The target is a tetratricopeptide repeat protein from Streptomycetaceae.

Target sequence: MAAVQEAVEIRRALTKTNPDAHLPNLASALHNLSIDLGEMGRREEGLTAVREAVSHYRVLANANPHLFGPALQRSLDVTAWLEGLEP

Starting nanobody (VHH), numbered sequentially along the chain: EVQLVESGGGLVQAGGSLRLSCAASGRTSSLSAMGWFRQAPGKERTFVARISLRFGNTYYADSVKGRFTISRDNAKNTVYLQMNSLKPEDTAIYYCAARKSGSAVDEYSYWGQGTQVTVSS

Structure prediction before any mutation:
Amino acid sequence: MAAVQEAVEIRRALTKTNPDAHLPNLASALHNLSIDLGEMGRREEGLTAVREAVSHYRVLANANPHLFGPALQRSLDVTAWLEGLEP
Amino acid sequence: EVQLVESGGGLVQAGGSLRLSCAASGRTSSLSAMGWFRQAPGKERTFVARISLRFGNTYYADSVKGRFTISRDNAKNTVYLQMNSLKPEDTAIYYCAARKSGSAVDEYSYWGQGTQVTVSS
Repeated sequence: MAAVQEAVEIRRALTKTNPDAHLPNLASALHNLSIDLGEMGRREEGLTAVREAVSHYRVLANANPHLFGPALQRSLDVTAWLEGLEP
Repeated sequence: EVQLVESGGGLVQAGGSLRLSCAASGRTSSLSAMGWFRQAPGKERTFVARISLRFGNTYYADSVKGRFTISRDNAKNTVYLQMNSLKPEDTAIYYCAARKSGSAVDEYSYWGQGTQVTVSS
């Protein structure tokens, strides 16, 4: 788990300096973290991660819907899955 | 109970490719992920790759990134490891493993018998 969280923090730092180049990678890392957390039964932490991924993918898909629309939808599907897990 | 059976190992020259398969049977609906580990002679078993069975997201050891691809079939009963640009250091017994829902990400409960991969120079 620490390695996945570290990957997110590295990508946050990169996104701070060059958002256009790194925001997609940050969103993808958050998406993947949310699934790992959900599979471990850590529902609320998973929801926090995926909701951030969705917020980034909405920005990306607004600018480039062909490229990021599918990723946005995949993160929305993860959100729905996590919301269906028992707390 | 889950049973895992690997296939596809063999002897290949450096630079070549192999495709491993792992078929899962039994109570597979309880699984959250499947993956591949490898053990070289005299070494500890190490992580190679894993895939989440629900969403298909993948993870790789740094030593195989860009060369190996893990995937699964639509029925979610079989996972594959496509191994390209093979090197002699990839020589190992490759084990398929499966993780139950609720387990830690590195906690694998089910293991196959392994398939030998030998990469000659």

All the structures and outcomes here are computed rather than measured, so any effect on binding is a prediction that may be mistaken.

The first candidate, S32I+S103N, ranks far worse than the starting design. In the starting binder, Ser32 in CDR1 rests against the target's Glu39, while Ser103 in CDR3 only grazes target Glu39 and Met40. With both edits, the model cannot place the nanobody with confidence. A branched isoleucine may crowd the glutamate, but either edit could be responsible. The starting design remains the incumbent.

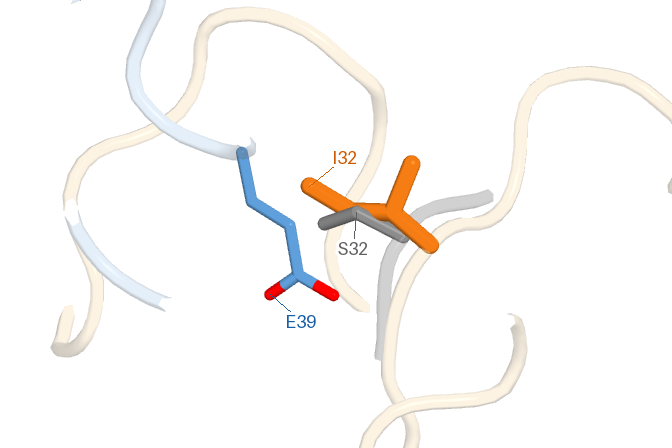
The binder's S32I edit beside target Glu39, with the old side chain in gray, the new one in orange and the target residue in blue. The close-ups each come from a single predicted structure, whose polar contacts are dashed; some don't hold up in repeat predictions, and the text doesn't count them.

S32A ranks higher and becomes the incumbent. The binder's Ala32 lies against target Glu39 just as the serine did, so that contact does not need the hydroxyl. A small side chain seems to be enough here, though the contacts do not explain why alanine comes out ahead.

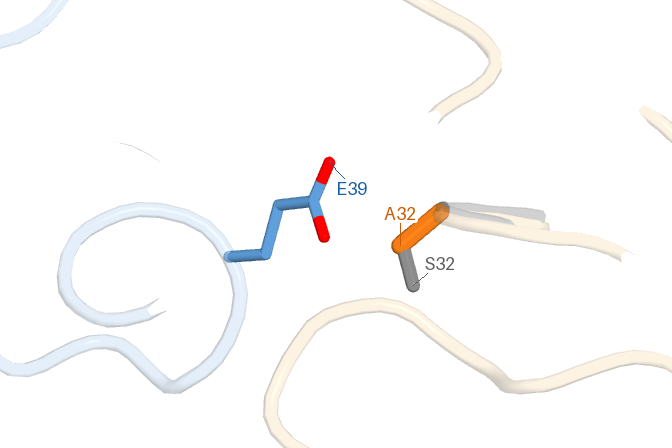
S32A in the binder's CDR1, shown with target Glu39.

With R50F+G102M, the nanobody is far less likely to bind, by the model, and has no reliable pose. In the incumbent, Arg50 in CDR2 forms a salt bridge with target Asp36, and the backbone of Gly102 in CDR3 hydrogen-bonds to the backbone of target Glu39. Phenylalanine cannot supply the charge, and methionine adds bulk where the main chains meet. Either could plausibly do the damage, and neither is kept.

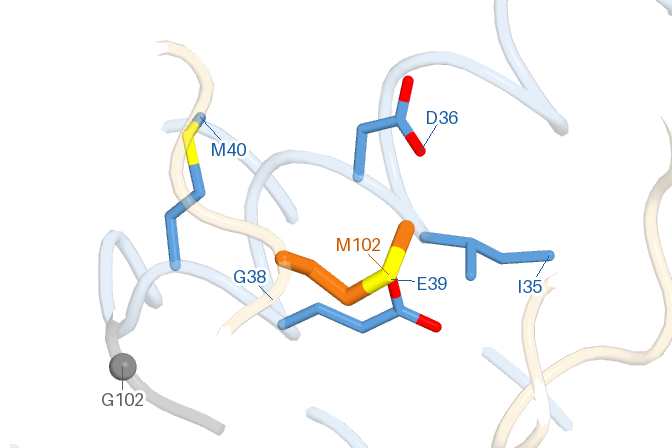
G102M laid onto the incumbent's pose, near target Ile35, Asp36, Glu39 and Met40.

G102S on its own ranks far lower than the incumbent. The backbone hydrogen bond to target Glu39 disappears, and the binder's Ser102 only brushes that residue. Glycine allows close approaches and backbone angles that are difficult for other residues, so even a small side chain may shift this part of CDR3 out of position.

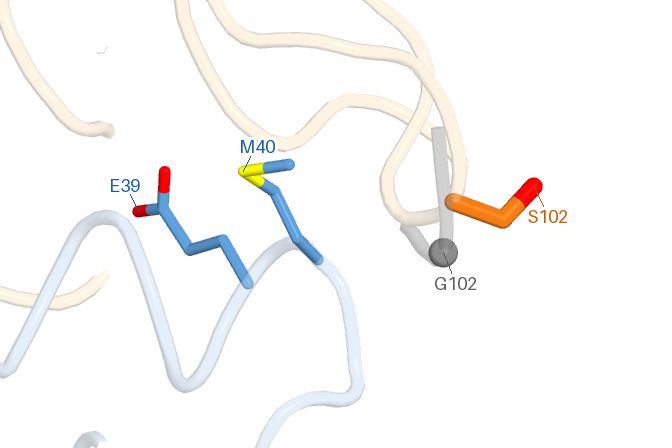
The binder's G102S edit with target Glu39 and Met40.

G102A ranks worse too, though by less than the serine. The binder's Ala102 keeps the backbone hydrogen bond to target Glu39, which may be why the loss is smaller. That bond is evidently not the whole story: the methyl group might add some crowding or strain that the contacts do not reveal. Gly102 stays.

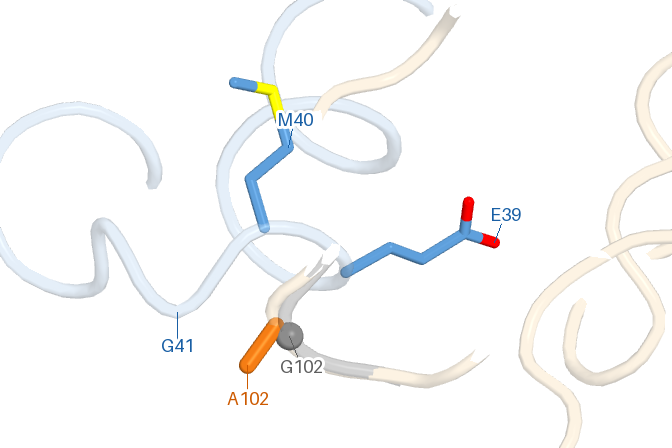
G102A in CDR3, alongside target Glu39, Met40 and Gly41.

Next is Y59E, which ranks lower and is dropped. The binder's Tyr59 in CDR2 lies against target Asn32 and Asp36, hydrogen-bonding to the backbone of the former and also to the latter. Glu59 has a hydrogen bond to Asn32 but no longer engages Asp36.

The effects spread to other binder residues. Asn57 gains packing and a hydrogen bond with target Asn32, Ser52 loses its hydrogen bond to target Glu39, and Lys65 ends up near the similarly charged target Arg11. A reasonable reading is that a carboxylate is a poor substitute for the ring beside an aspartate, and that the interface shifts in response.

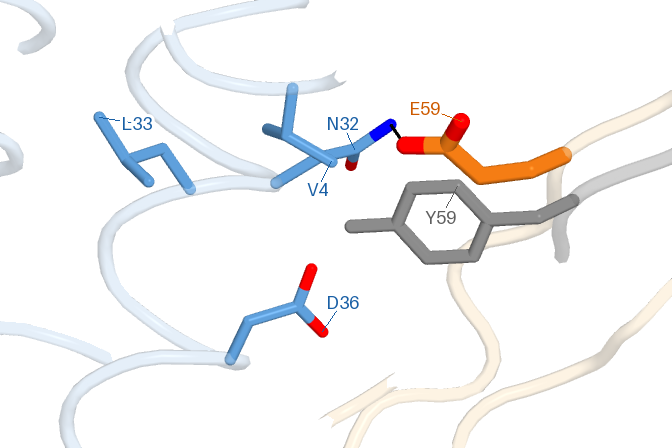
Y59E on the binder, with target Val4, Asn32, Leu33 and Asp36.

R50F+A104T ranks far worse, and the model finds no convincing way to dock it. The binder's Ala104 in CDR3 has only a glancing contact with target Met40, whereas Arg50 pairs with target Asp36. Losing that salt bridge is the likelier cause, especially as the earlier candidate with R50F fares similarly, but the threonine cannot be cleared.

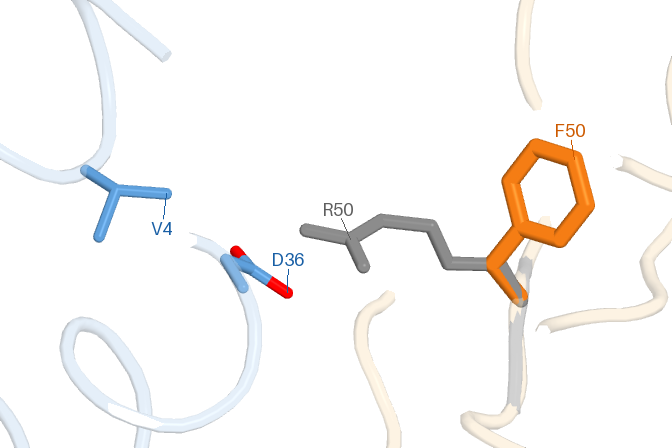
R50F overlaid on the incumbent's pose, next to target Val4 and Asp36.

The single edit R54Y makes binding far less likely, by the model. The binder's Arg54 in CDR2 lies against target Trp81, and with tyrosine there the complex has no dependable pose. An aromatic ring might look like a natural partner for tryptophan, but arginine offers a flexible chain and a positive charge that can interact favorably with the indole. That charge may also suit the acidic residues on this face of the target.

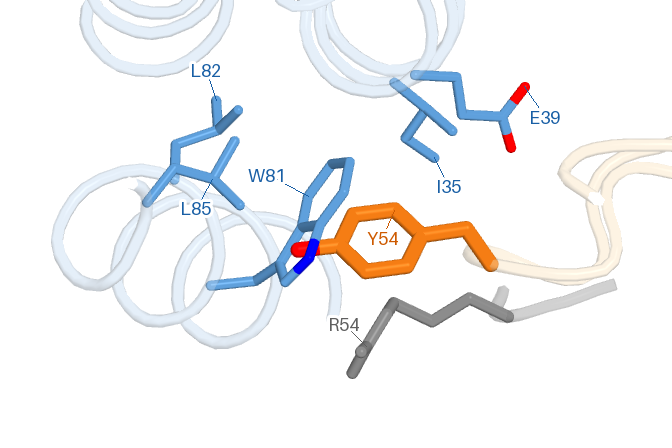
R54Y placed on the incumbent's pose, with target residues including Ile35, Glu39 and Trp81.

V105L ranks better, and it joins S32A in the incumbent. Just before this edit, the binder's Val105 in CDR3 packs only against target Met1, although it also touches Asp36 in the starting model. Leu105 reaches target Met1, Asp36 and Met40. Leucine is longer than valine and still nonpolar, so it probably fills the space by the methionines more fully.

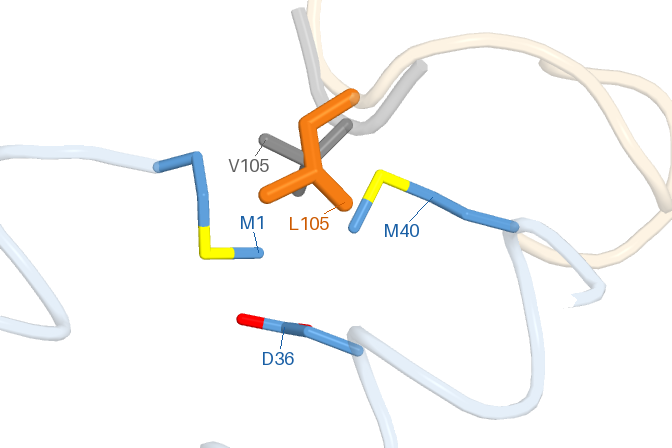
The binder's V105L edit among target Met1, Asp36 and Met40.

G102L ranks far lower than this new incumbent. Where the binder's Gly102 makes its backbone hydrogen bond to target Glu39, leucine leaves the model unable to settle on a complex. Alanine, serine and leucine have now each lost as single edits, which suggests that the position depends on glycine's small size, its backbone freedom or both.

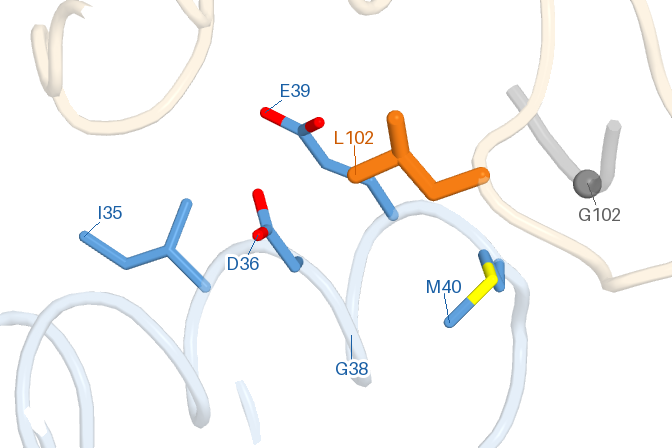
G102L superimposed on the incumbent's pose, by target Ile35, Asp36, Glu39 and Met40.

F55W+S101Y is more likely to bind, by the model, and both edits are carried forward. In CDR2, Trp55 covers the same target residues as the incumbent's Phe55, namely Ile35, Asp77, Val78 and Trp81, but brings a larger ring to this mostly hydrophobic patch. In CDR3, Ser101 hardly reaches target Glu39, while Tyr101 packs against it. Both changes could bury more surface, and since they arrive together, neither can be given the credit alone.

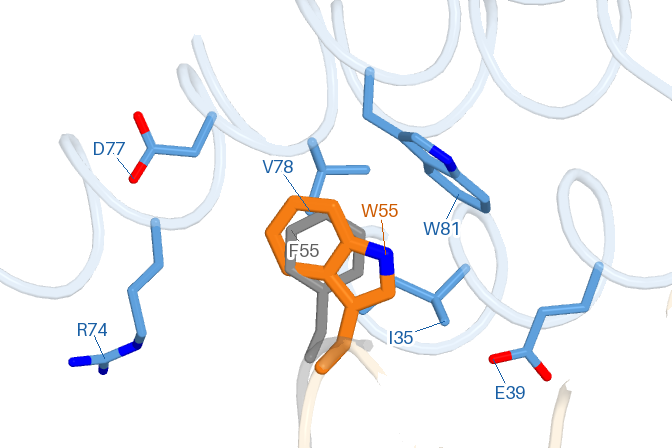
F55W on the binder, with target residues including Ile35, Asp77, Val78 and Trp81.

W55K+Y59M ranks far worse and yields no trustworthy pose. Lysine puts a charge where the binder's Trp55 covers target Ile35, Val78 and Trp81, and the chance of pairing with nearby Asp77 does not rescue the candidate. Methionine, meanwhile, cannot reproduce the hydrogen bonds from binder Tyr59 to target Asn32 and Asp36. Both aromatic residues go at once, so their shares of the loss are unknown.

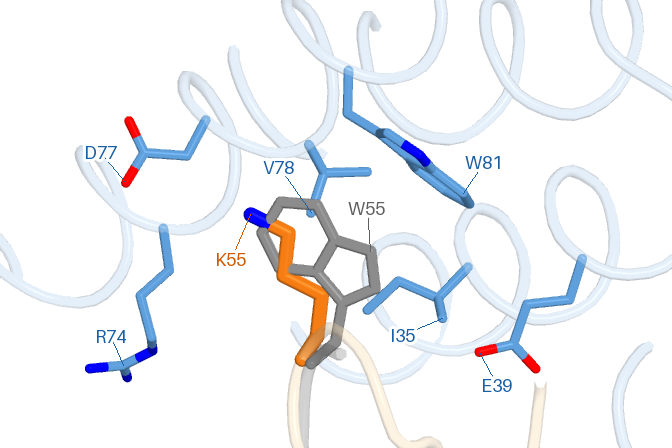
W55K laid onto the incumbent's pose, facing target Ile35, Asp77, Val78 and Trp81.

A32S, which restores the original serine, ranks about the same, so the incumbent keeps Ala32. Either binder residue sits against target Glu39. Alanine's earlier advantage does not show up in this background, which suggests that the preference depends on the rest of the interface.

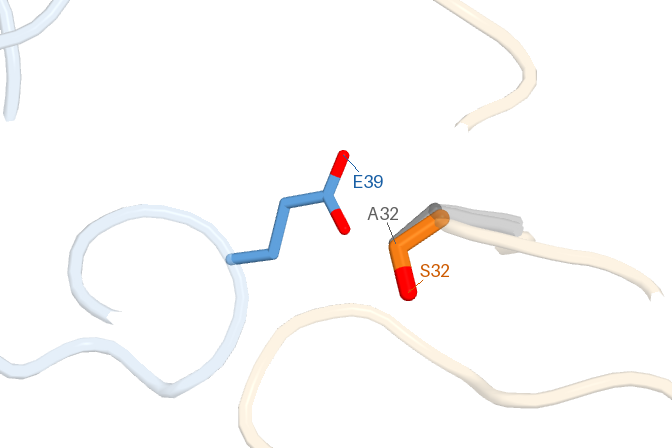
The binder's A32S edit next to target Glu39.

For R50K+Y59N the ranking is far lower, with no confidently placed complex. Both edits keep some of the old chemistry, since lysine is positive and asparagine can hydrogen-bond. However, lysine lacks the broad guanidinium group that binder Arg50 presents to target Asp36, and asparagine lacks the ring and reach that binder Tyr59 brings to target Asn32 and Asp36. Geometry probably matters at one or both positions.

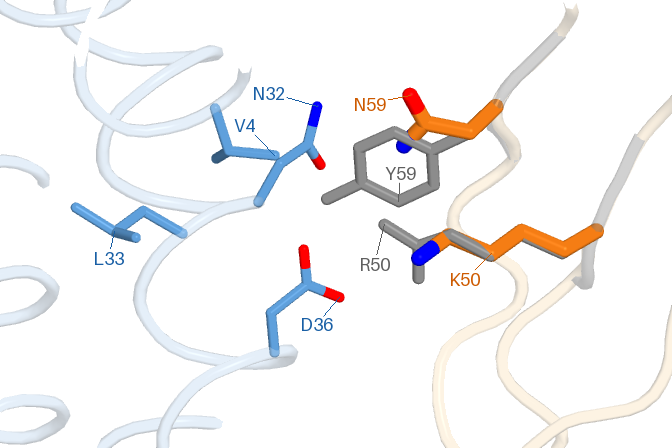
R50K+Y59N overlaid on the incumbent's pose, with target Val4, Asn32, Leu33 and Asp36.

R54M+A104V is far less likely to bind, by the model, which again cannot position the nanobody reliably. Methionine keeps a flexible chain at the binder position facing target Trp81 but gives up arginine's charge. Valine adds branching where binder Ala104 just skims target Met40. Taken with R54Y, this fits a need for arginine itself, although the valine may contribute.

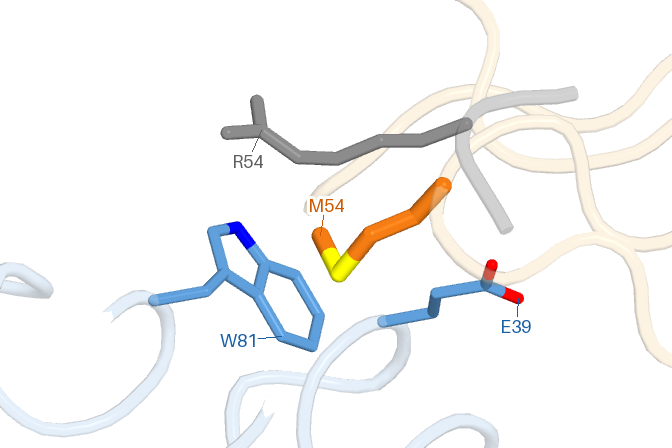
R54M set onto the incumbent's pose, beside target Glu39 and Trp81.

W55K+N57I also ranks far worse, without a clear binding pose. The incumbent's Trp55 and Asn57 both lean on target Ile35, and the tryptophan extends over Asp77, Val78 and Trp81. Isoleucine could in principle suit a nonpolar neighbor, so suspicion falls mainly on trading the large ring for lysine. Neither candidate containing W55K isolates that edit, though.

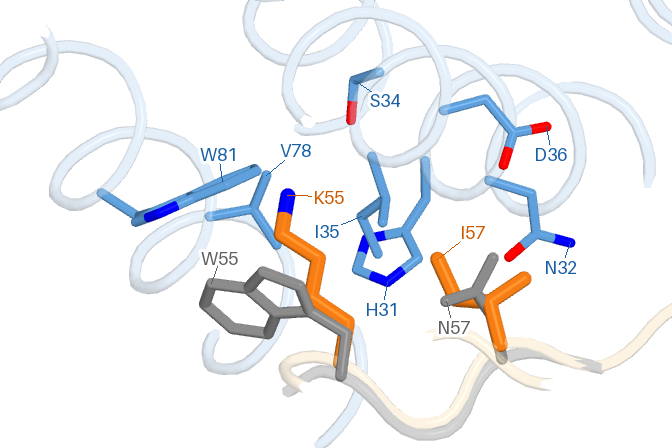
W55K+N57I on the incumbent's pose, with target residues including Asn32, Ile35, Val78 and Trp81.

A32S+S109A leaves the ranking essentially unchanged and is not adopted. The binder's Ser32 again touches target Glu39 as alanine does. Position 109 in CDR3 makes no consistent contact with the target as either serine or alanine, which fits the neutral result.

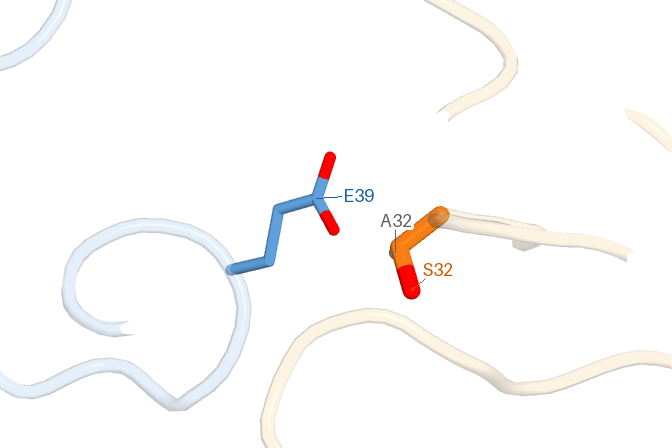
A32S in the binder's CDR1, drawn with target Glu39.

R99L ranks far lower, and the incumbent stands. The binder's Arg99 in CDR3 forms a salt bridge with target Glu39, and with leucine the model loses confidence in the whole pose. Because this is a single edit, the loss belongs to this position. The likely reason is that a shorter, nonpolar side chain leaves the glutamate surrounded by binder residues without its charge partner.

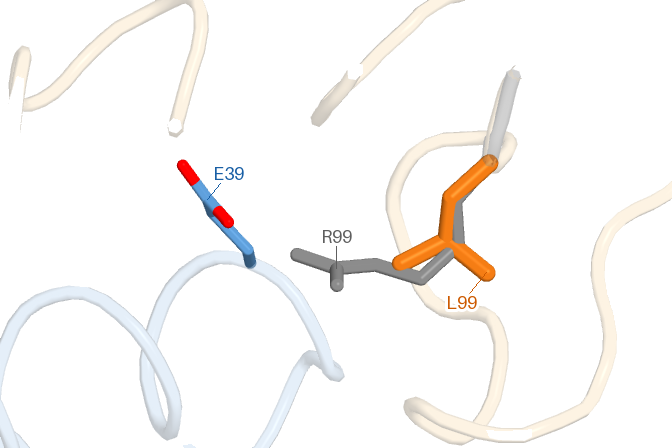
R99L laid onto the incumbent's pose, near target Glu39.

The best design overall is S32A+F55W+S101Y+V105L. It ranks far better than the starting nanobody, and its interface is predicted with confidence.

Final sequence: EVQLVESGGGLVQAGGSLRLSCAASGRTSSLAAMGWFRQAPGKERTFVARISLRWGNTYYADSVKGRFTISRDNAKNTVYLQMNSLKPEDTAIYYCAARKYGSALDEYSYWGQGTQVTVSS

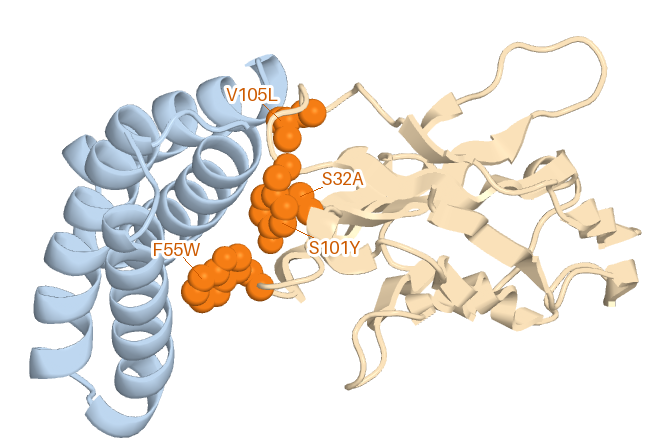
The whole final complex, with the target in pale blue, the binder in pale orange and the side chains changed by S32A+F55W+S101Y+V105L as orange spheres.

For this target, the predictions favor a binder that meets the acidic Asp36 and Glu39 with positive charge and hydrogen bonds. Target Asp36 pairs with binder Arg50 and with Tyr59, which also bonds to the backbone of target Asn32. Target Glu39 takes a salt bridge from binder Arg99, a hydrogen bond from Ser52 and a backbone hydrogen bond from Gly102. Single edits support keeping Tyr59, Arg99 and Gly102, while the case for Arg50 rests on its contact and on paired edits.

Around that polar core, the predictions favor generous packing. The target's Ile35, Val78 and Trp81 patch appears to suit a large aromatic residue at binder position 55, with Arg54 against the target tryptophan. Leucine is preferred to valine at binder position 105, by target Met1 and Met40, and binder Trp55 and Tyr101 are favored as a pair. Binder position 32 does well with a small residue, either alanine or serine in the final background.

The changes to avoid, by the model, are adding a side chain at binder position 102, putting an acid at 59, and replacing the arginine at 50, 54 or 99. Lysine at 55 and isoleucine at 32 also look risky, although each appears only alongside another edit.